A nanobody against a Bacteroidota GIY-YIG nuclease family protein

The site on this GIY-YIG nuclease family protein from Bacteroidota mixes grease with charge. Leucines and an alanine lie between glutamates on a helical face, beside a strand and a polar loop, so a binder has to cover the nonpolar surface without leaving the acids buried and unpaired. Every structure and outcome here is computed, and no experiment supports the statements about binding.

Target sequence: MKTKKELKDQYKQMEFPMGVFQVKCTVNEKVLVDNSVDIESKWNRHRMELKFGNHKNKDLQSDWNNYGEDKFVVETLSVLKKSEEENVNYNKELKALQNLIIEERKIENTY

Starting nanobody: EVQLVESGGGLVQAGGSLRLSCVASGITISSNSLAWYRQPPGNERDWVATIILRIERYADSVKGRFTVSRDNAKNTLYLQMNSLEPEDTATYYCWDKNNKIWGQGTLVTVSS

Here is the predicted structure of the unmutated complex.
């Protein structure tokens, strides 16, 4: 039986997962690695920017335009669990986690 | 004069536990990417564990047995090693990736 803390942590992670993810072009396996306190929200933002043609990464925008949305997938690479302590700098931790994941997986084919 | 100094190694029987310490001087390690490596006799130095902020990563061979931690007030990195096996015999080194410095190492010998 899971403790009340364990259930609360599981519930929060299920609703609002935060961590490191990538947007992958399935045509050339090129990826944009990113992080967020809310992965789903950040992916929706990327997707809208790409649909409207104003994404900051011009190589990604070009491939999106050329290959189409159905050639792109989002993949969670690592999840960062929310801390019970207040005032945690999640952005700093997410950046550190992103750097570790890039190094561990030797991610080189990037936008 | 920046240094990392490991301690806490020694001889222990299989199934036993040790806690290694790595005390930093001349630098503050609280935000750094810190790691433990080990070098078994006659072999290359292998990664054991990394800590940065609250993130802990472990080699598969030590997951569930070893715990890396940091005490920022003491400027010290720790490795708690439980359920030790003879294959854990090695010289253990701490590594500060940000400053690119190694400690001198502490020998752990696990006897059967």
């Amino acid at each position: 039986m899971k403790t009340k803390k364990e259930l609360k942590d599981q519930y929060k992670q299920m609703e609002f997962p935060m961590g490191v993810f990538q947007v992958k072009c399935t045509v050339n396996e090129k990826v944009l690695v990113d992080n967020s306190v809310d992965i789903e929200s950040k992916w929706n933002r990327h997707r809208m920017e790409l649909k409207f043609g104003n994404h900051k990464n011009k190589d990604l925008q070009s491939d999106w335009n050329n290959y189409g949305e159905d050639k792109f997938v989002v993949e969670t690479l690592s999840v960062l669990k929310k801390s019970e302590e207040e005032n945690v700098n999640y952005n700093k931790e997410l950046k550190a986690l992103q750097n570790l994941i890039i190094e561990e997986r030797k991610i080189e084919n990037t936008y | 004069e920046v240094q990392l100094v490991e301690s806490g190694g020694g001889l222990v029987q299989a199934g036993g536990s040790l806690r290694l310490s790595c005390v930093a001087s001349g630098i503050t390690i609280s935000s750094n990417s810190l790691a433990w490596y080990r070098q078994p006799p006659g072999n290359e130095r292998d990664w054991v564990a990394t800590i940065i902020l609250r993130i802990e990563r472990y080699a598969d061979s030590v997951k569930g047995r070893f715990t890396v931690s940091r005490d920022n007030a003491k400027n010290t990195l720790y490795l708690q090693m439980n359920s030790l096996e003879p294959e854990d015999t090695a010289t253990y080194y701490c590594w500060d990736k940000n400053n690119k410095i190694w400690g001198q190492g502490t020998l752990v010998t696990v006897s059967s």

Numbering is sequential along each chain, not by an antibody scheme. The starting binder leans on CDR2: I52, L53 and I55 pack around target K92, E93, A96 and L97, while R54 pairs with target E85 and E93, and R57 with E104. In CDR3, K97 pairs with target E103. Each design edits the binder and is compared with the reference, the best so far.

Design 1. L53Y+I55A edits two CDR2 residues: L53 rests on target K92 and E93, and I55 on E93, A96 and L97. The design outperforms the start in silico and becomes the reference. The pose shifts, placing Y53 against E93 and A55 against L80 and L97, while binder R54 gains a hydrogen bond to the backbone of target K81. The smaller alanine may let CDR2 settle nearer the target loop, though neither edit is tested alone.

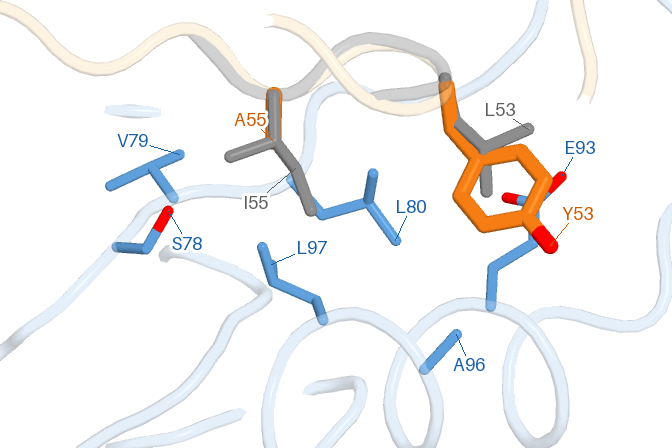
L53Y+I55A near target L80, E93 and L97, with the old binder laid onto the new pose, old side chains gray, new ones orange and target residues blue. Dashes in these pictures mark polar contacts in a single prediction; only those that persist from model to model count as bonds in the text.

Design 2. S33P+I52L changes a CDR1 serine that grazes target L100 and a CDR2 isoleucine that now packs on the same residue. This pair also outperforms the reference in silico, and both edits carry forward. P33 sits against L100, and L52 spans A96, L97 and L100. Together they probably cover the nonpolar helix face more fully.

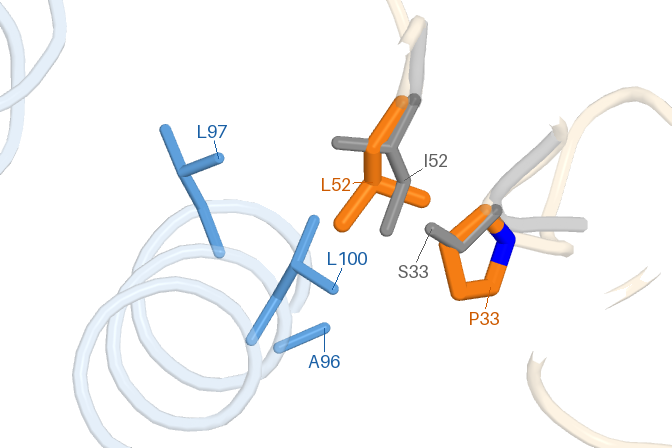
S33P+I52L beside target A96, L97 and L100.

Design 3. In Y53N+R54N, the outgoing tyrosine lies on target E93 and A96. The arginine packs along L80, K81 and S83, hydrogen-bonds to the K81 backbone and forms a salt bridge with E93. In silico the design underperforms by a wide margin, with no reliable pose. Two short amides probably cannot replace the ring's surface and the arginine's reach and charge.

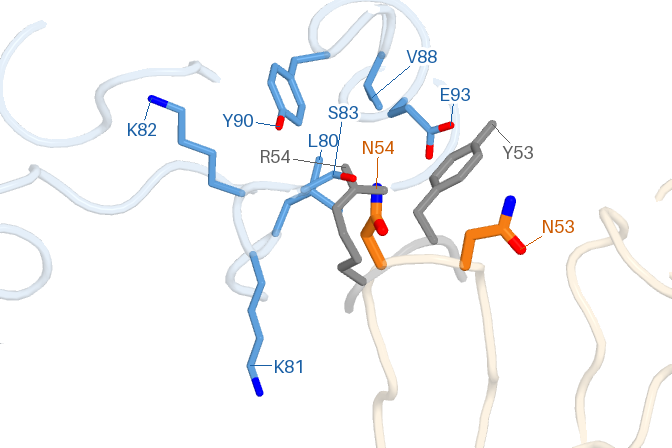
Y53N+R54N with target L80, K81, S83 and E93.

Design 4. T50N+Y53F+R54D edits the same pair, plus a CDR2 threonine that skims target L100 and E104. It underperforms severely in silico, and its placement is uncertain. Phenylalanine keeps the ring, so suspicion falls more on the aspartate, which would bring negative charge toward E93.

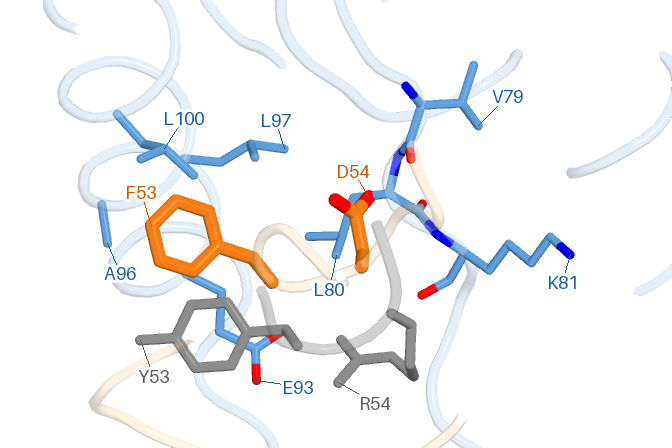
Y53F+R54D laid onto the reference pose, near target L80, K81, E93 and A96.

Design 5. T50H+Y53H+R54F puts rings in place of the light contact with target L100 and E104, the tyrosine on A96 and the arginine paired with E93. The result heavily underperforms in silico. No dependable pose emerges, perhaps because phenylalanine offers neither a charge for E93 nor a side-chain donor for the K81 backbone.

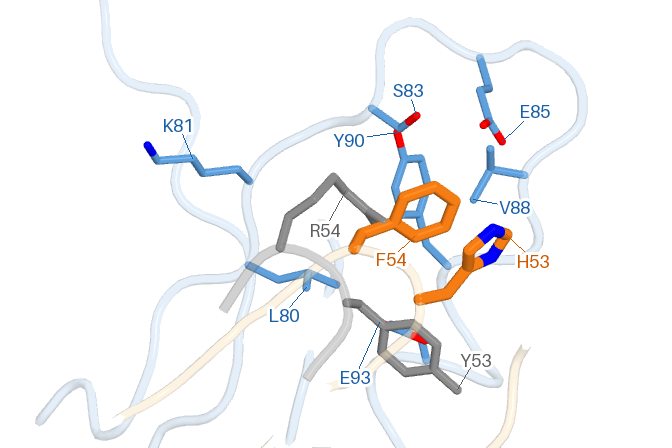
Y53H+R54F among target L80, K81, S83 and E93.

Design 6. P33L+R54E+A55N replaces the proline on target L100, the arginine paired with E93 and the alanine against L80 and L97. It greatly underperforms in silico and has no well-defined pose. Glutamate could repel E93, and asparagine would put a polar group between two leucines.

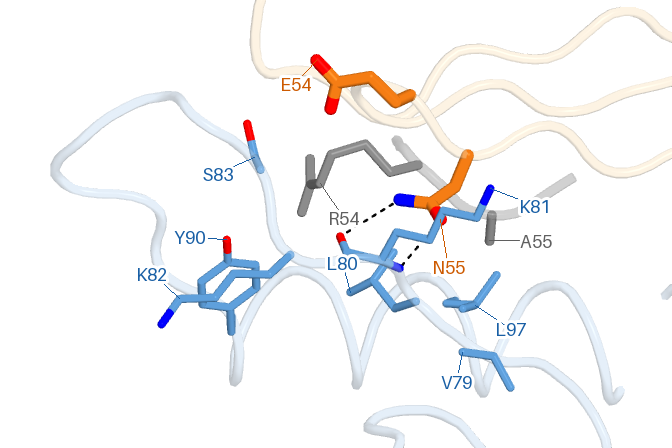
R54E+A55N near target L80, K81 and L97.

Design 7. L52I+Y53K+R54H alters the CDR2 stretch that covers target A96, L97 and L100 and reaches E93 and K81. In silico it underperforms sharply, leaving the binding mode unresolved. A lysine at 53 apparently cannot make up for the lost neighboring charge in this combination, and histidine is short and mostly neutral.

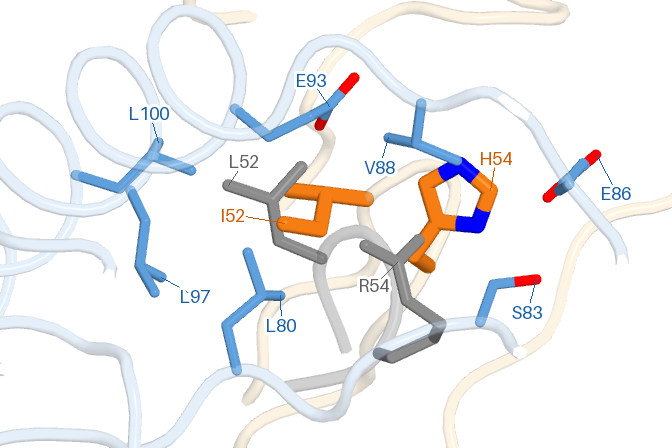
L52I+R54H with target L80, E93, L97 and L100.

Design 8. Y53M+R54A exchanges the ring on target E93 and A96 and the arginine running along L80, K81 and S83. The pair underperforms by a large amount in silico, with no trustworthy pose. Alanine could keep a backbone-to-backbone hydrogen bond, but none of the arginine's polar side-chain interactions.

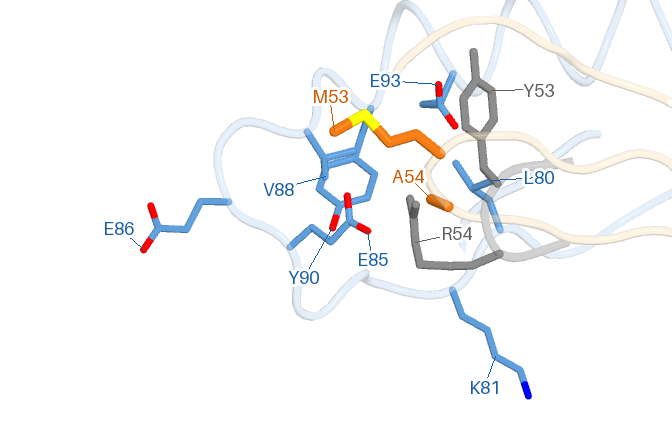
Y53M+R54A near target L80, K81 and E93.

Design 9. T50W+R54L+K97R edits the threonine grazing target L100 and E104, the arginine bridging K81 and E93, and the CDR3 lysine that packs on L100 and pairs with E103. This design substantially underperforms in silico. In a shifted pose, W50 meets L100, R97 keeps the E103 salt bridge, and L54 packs on L80, S83, Y90 and E93. However, position 54 loses its salt bridge and its bonds to K81, binder P33 leaves L100, and A55 leaves L80 and L97. The new packing seems a poor trade for the old arrangement.

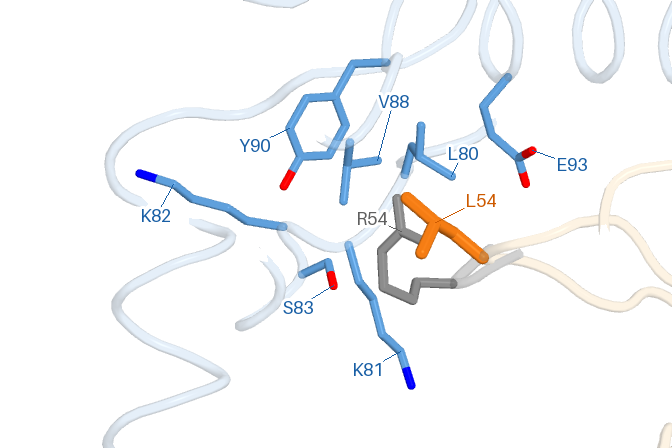
R54L among target L80, S83, Y90 and E93.

Design 10. P33T+Y53L changes the proline on target L100 and the tyrosine on E93 and A96. It underperforms markedly in silico. T33 still meets L100, but L53 only brushes E93. The binder also loses the contacts of L52 with A96 and A55 with L80, and one R54 hydrogen bond to K81, despite gains at E104 and L100. The tyrosine may help seat the whole of CDR2, although the proline's role cannot be separated out.

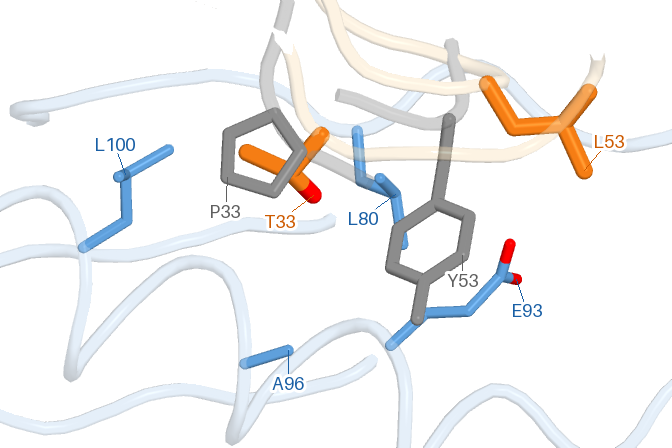
P33T+Y53L beside target L80, E93, A96 and L100.

Design 11. Y53R+R54S removes the ring from target E93 and A96 and moves the arginine that binds K81 and E93 back one position. The design strongly underperforms in silico and cannot be placed with confidence. Net charge is unchanged, which suggests that where the charge sits matters, or that the ring is also needed.

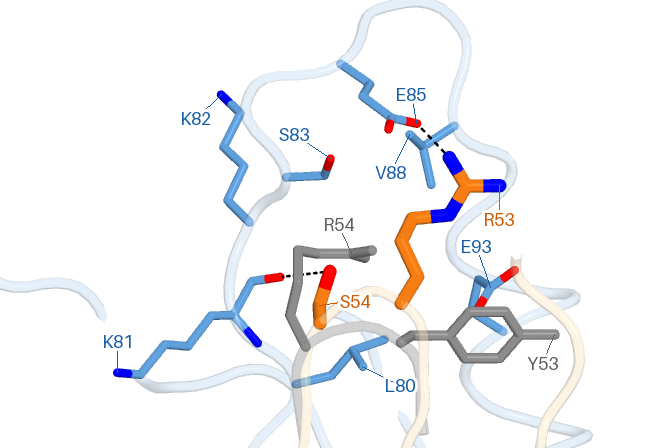
Y53R+R54S near target K81, S83 and E93.

Design 12. Y53L+A55I returns the residues on target E93 and A96, and on L80 and L97, to their starting identities. In silico it underperforms drastically, without a credible pose. The benefit of P33 and L52 thus appears to depend on the edits from design 1. Design 10 retains a pose with L53, hinting that the bulkier I55 fits poorly in this setting.

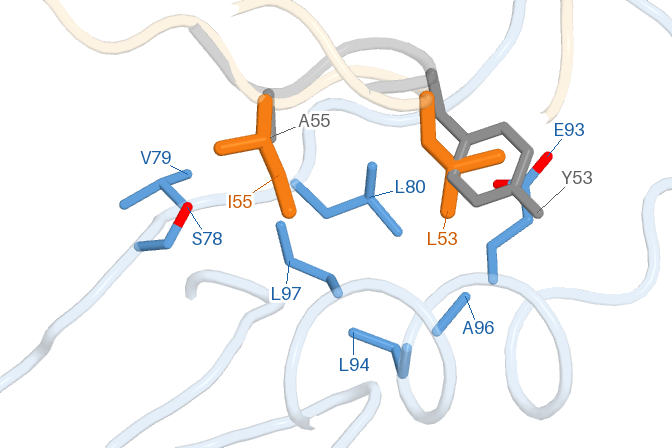
Y53L+A55I laid onto the reference pose, near target L80, E93, A96 and L97.

Design 13. Y53T+A55I puts beta-branched residues in place of the tyrosine on target E93 and A96 and the alanine on L80 and L97. It too underperforms by far in silico, and no clear pose forms. Crowding at 55 is again plausible, as is the loss of the ring.

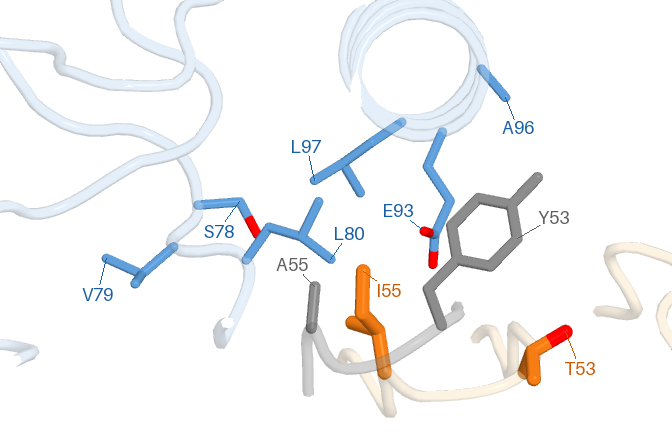
Y53T+A55I with target L80, E93, A96 and L97.

Design 14. P33L+L52F+R54Q enlarges two residues that cover target L100 and neutralizes the partner of E93. The combination underperforms steeply in silico, its pose undetermined. Glutamine can donate hydrogen bonds but cannot form a salt bridge, and the larger residues may crowd the helix.

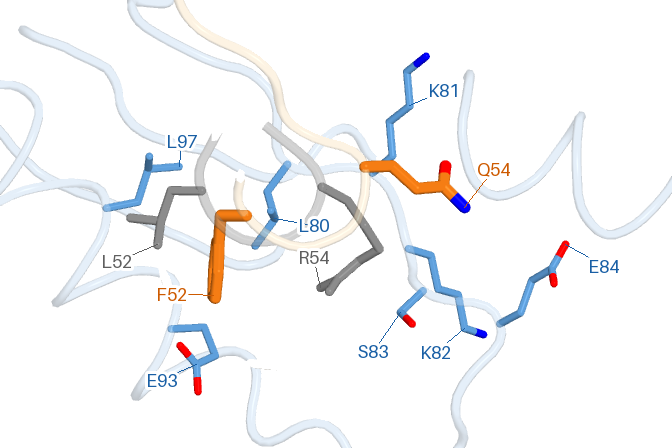
L52F+R54Q near target L80, K81, E93 and L97.

Design 15. I29V+P33Q+L52I edits a CDR1 isoleucine with no lasting target contact, the proline on target L100 and the leucine across A96, L97 and L100. It underperforms considerably in silico. V29 makes no steady contact and I52 keeps the leucine's partners, but Q33 only skims A96 and L100. Binder R54 loses its backbone-to-backbone bond with K81, while W47 and R57 gain contacts with target E104 and L77. Poorer packing at 33 may contribute, though the contacts do not fully explain so large a drop.

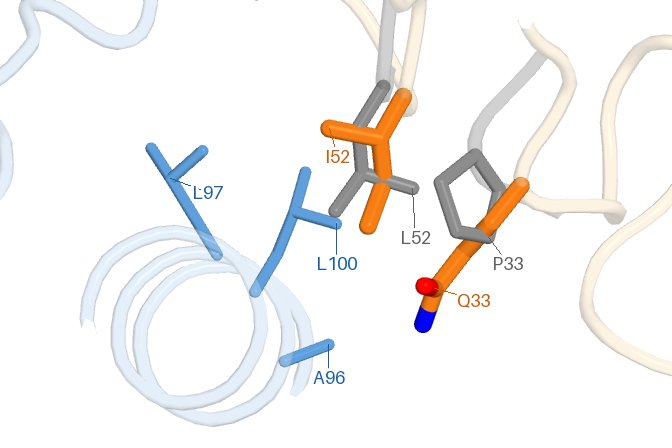
P33Q+L52I beside target A96, L97 and L100.

Design 16. L52V+R54S shortens the leucine on target A96, L97 and L100 and the arginine reaching K81 and E93. In silico this underperforms by a long way and yields no convincing pose. The edits probably weaken the nonpolar and polar anchors at once.

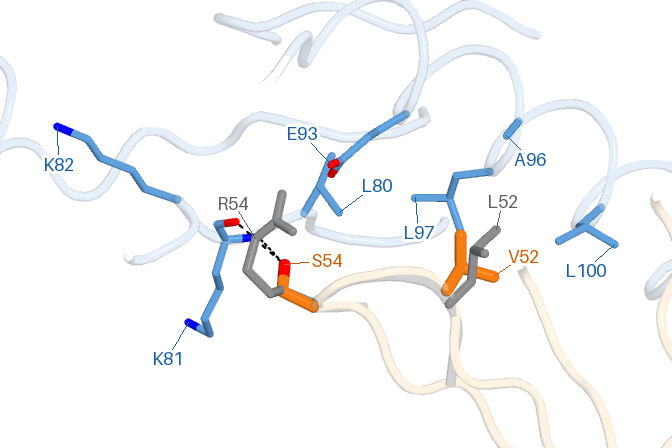
L52V+R54S with target K81, E93, L97 and L100.

Design 17. T28D+S30R+K97Y changes two CDR1 residues without steady target contacts and the CDR3 lysine that lies on target L100 and pairs with E103. The design outperforms the reference in silico and replaces it. Y97 gives up that salt bridge, packs on L100 and E104, and hydrogen-bonds to E104. Binder W47 and T50 also gain contacts with E104. Tyrosine seems suited to a spot where a leucine borders an acid, but indirect help from D28 and R30, which still make no steady contact, cannot be excluded.

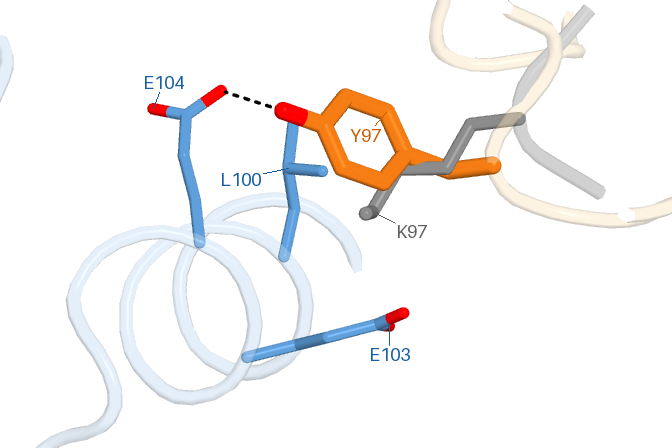
K97Y near target L100, E103 and E104.

Design 17 is the best overall. It carries T28D+S30R+S33P+I52L+L53Y+I55A+K97Y, far outperforms the start in silico, and has a confidently predicted interface.

Final nanobody: EVQLVESGGGLVQAGGSLRLSCVASGIDIRSNPLAWYRQPPGNERDWVATILYRAERYADSVKGRFTVSRDNAKNTLYLQMNSLEPEDTATYYCWDYNNKIWGQGTLVTVSS

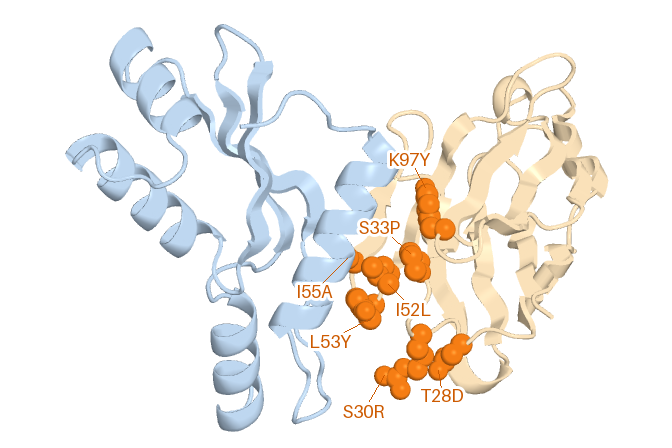
The final complex, with the target pale blue, the binder pale orange and side chains that differ from the start as orange spheres.

For this target, the predictions favor a compact nonpolar center with polar anchors on either side. In the binder, proline at 33 and leucine at 52 cover the target's A96, L97 and L100 patch, tyrosine at 53 lies over E93 and A96, and a small alanine at 55 fits against L80 and L97. On one side, position 54 favors arginine, long enough to link the target's K81 backbone with E93 and charged to suit the acid. Every design replacing it fares far worse, although each carries other edits too.

On the other side, target E104 takes hydrogen bonds from binder W47, T50 and Y97 and a salt bridge from R57, which also packs on target S78 and I101 but sits near the like charge of R105. Binder K100 pairs with target E103, leaving position 97 free for a ring with a hydrogen-bond donor.

The predictions argue against acidic or neutral replacements at 54, losing the tyrosine at 53, adding bulk at 55 and trading away the proline at 33. Because all edits come in groups, these preferences describe a combination rather than the separate worth of each residue.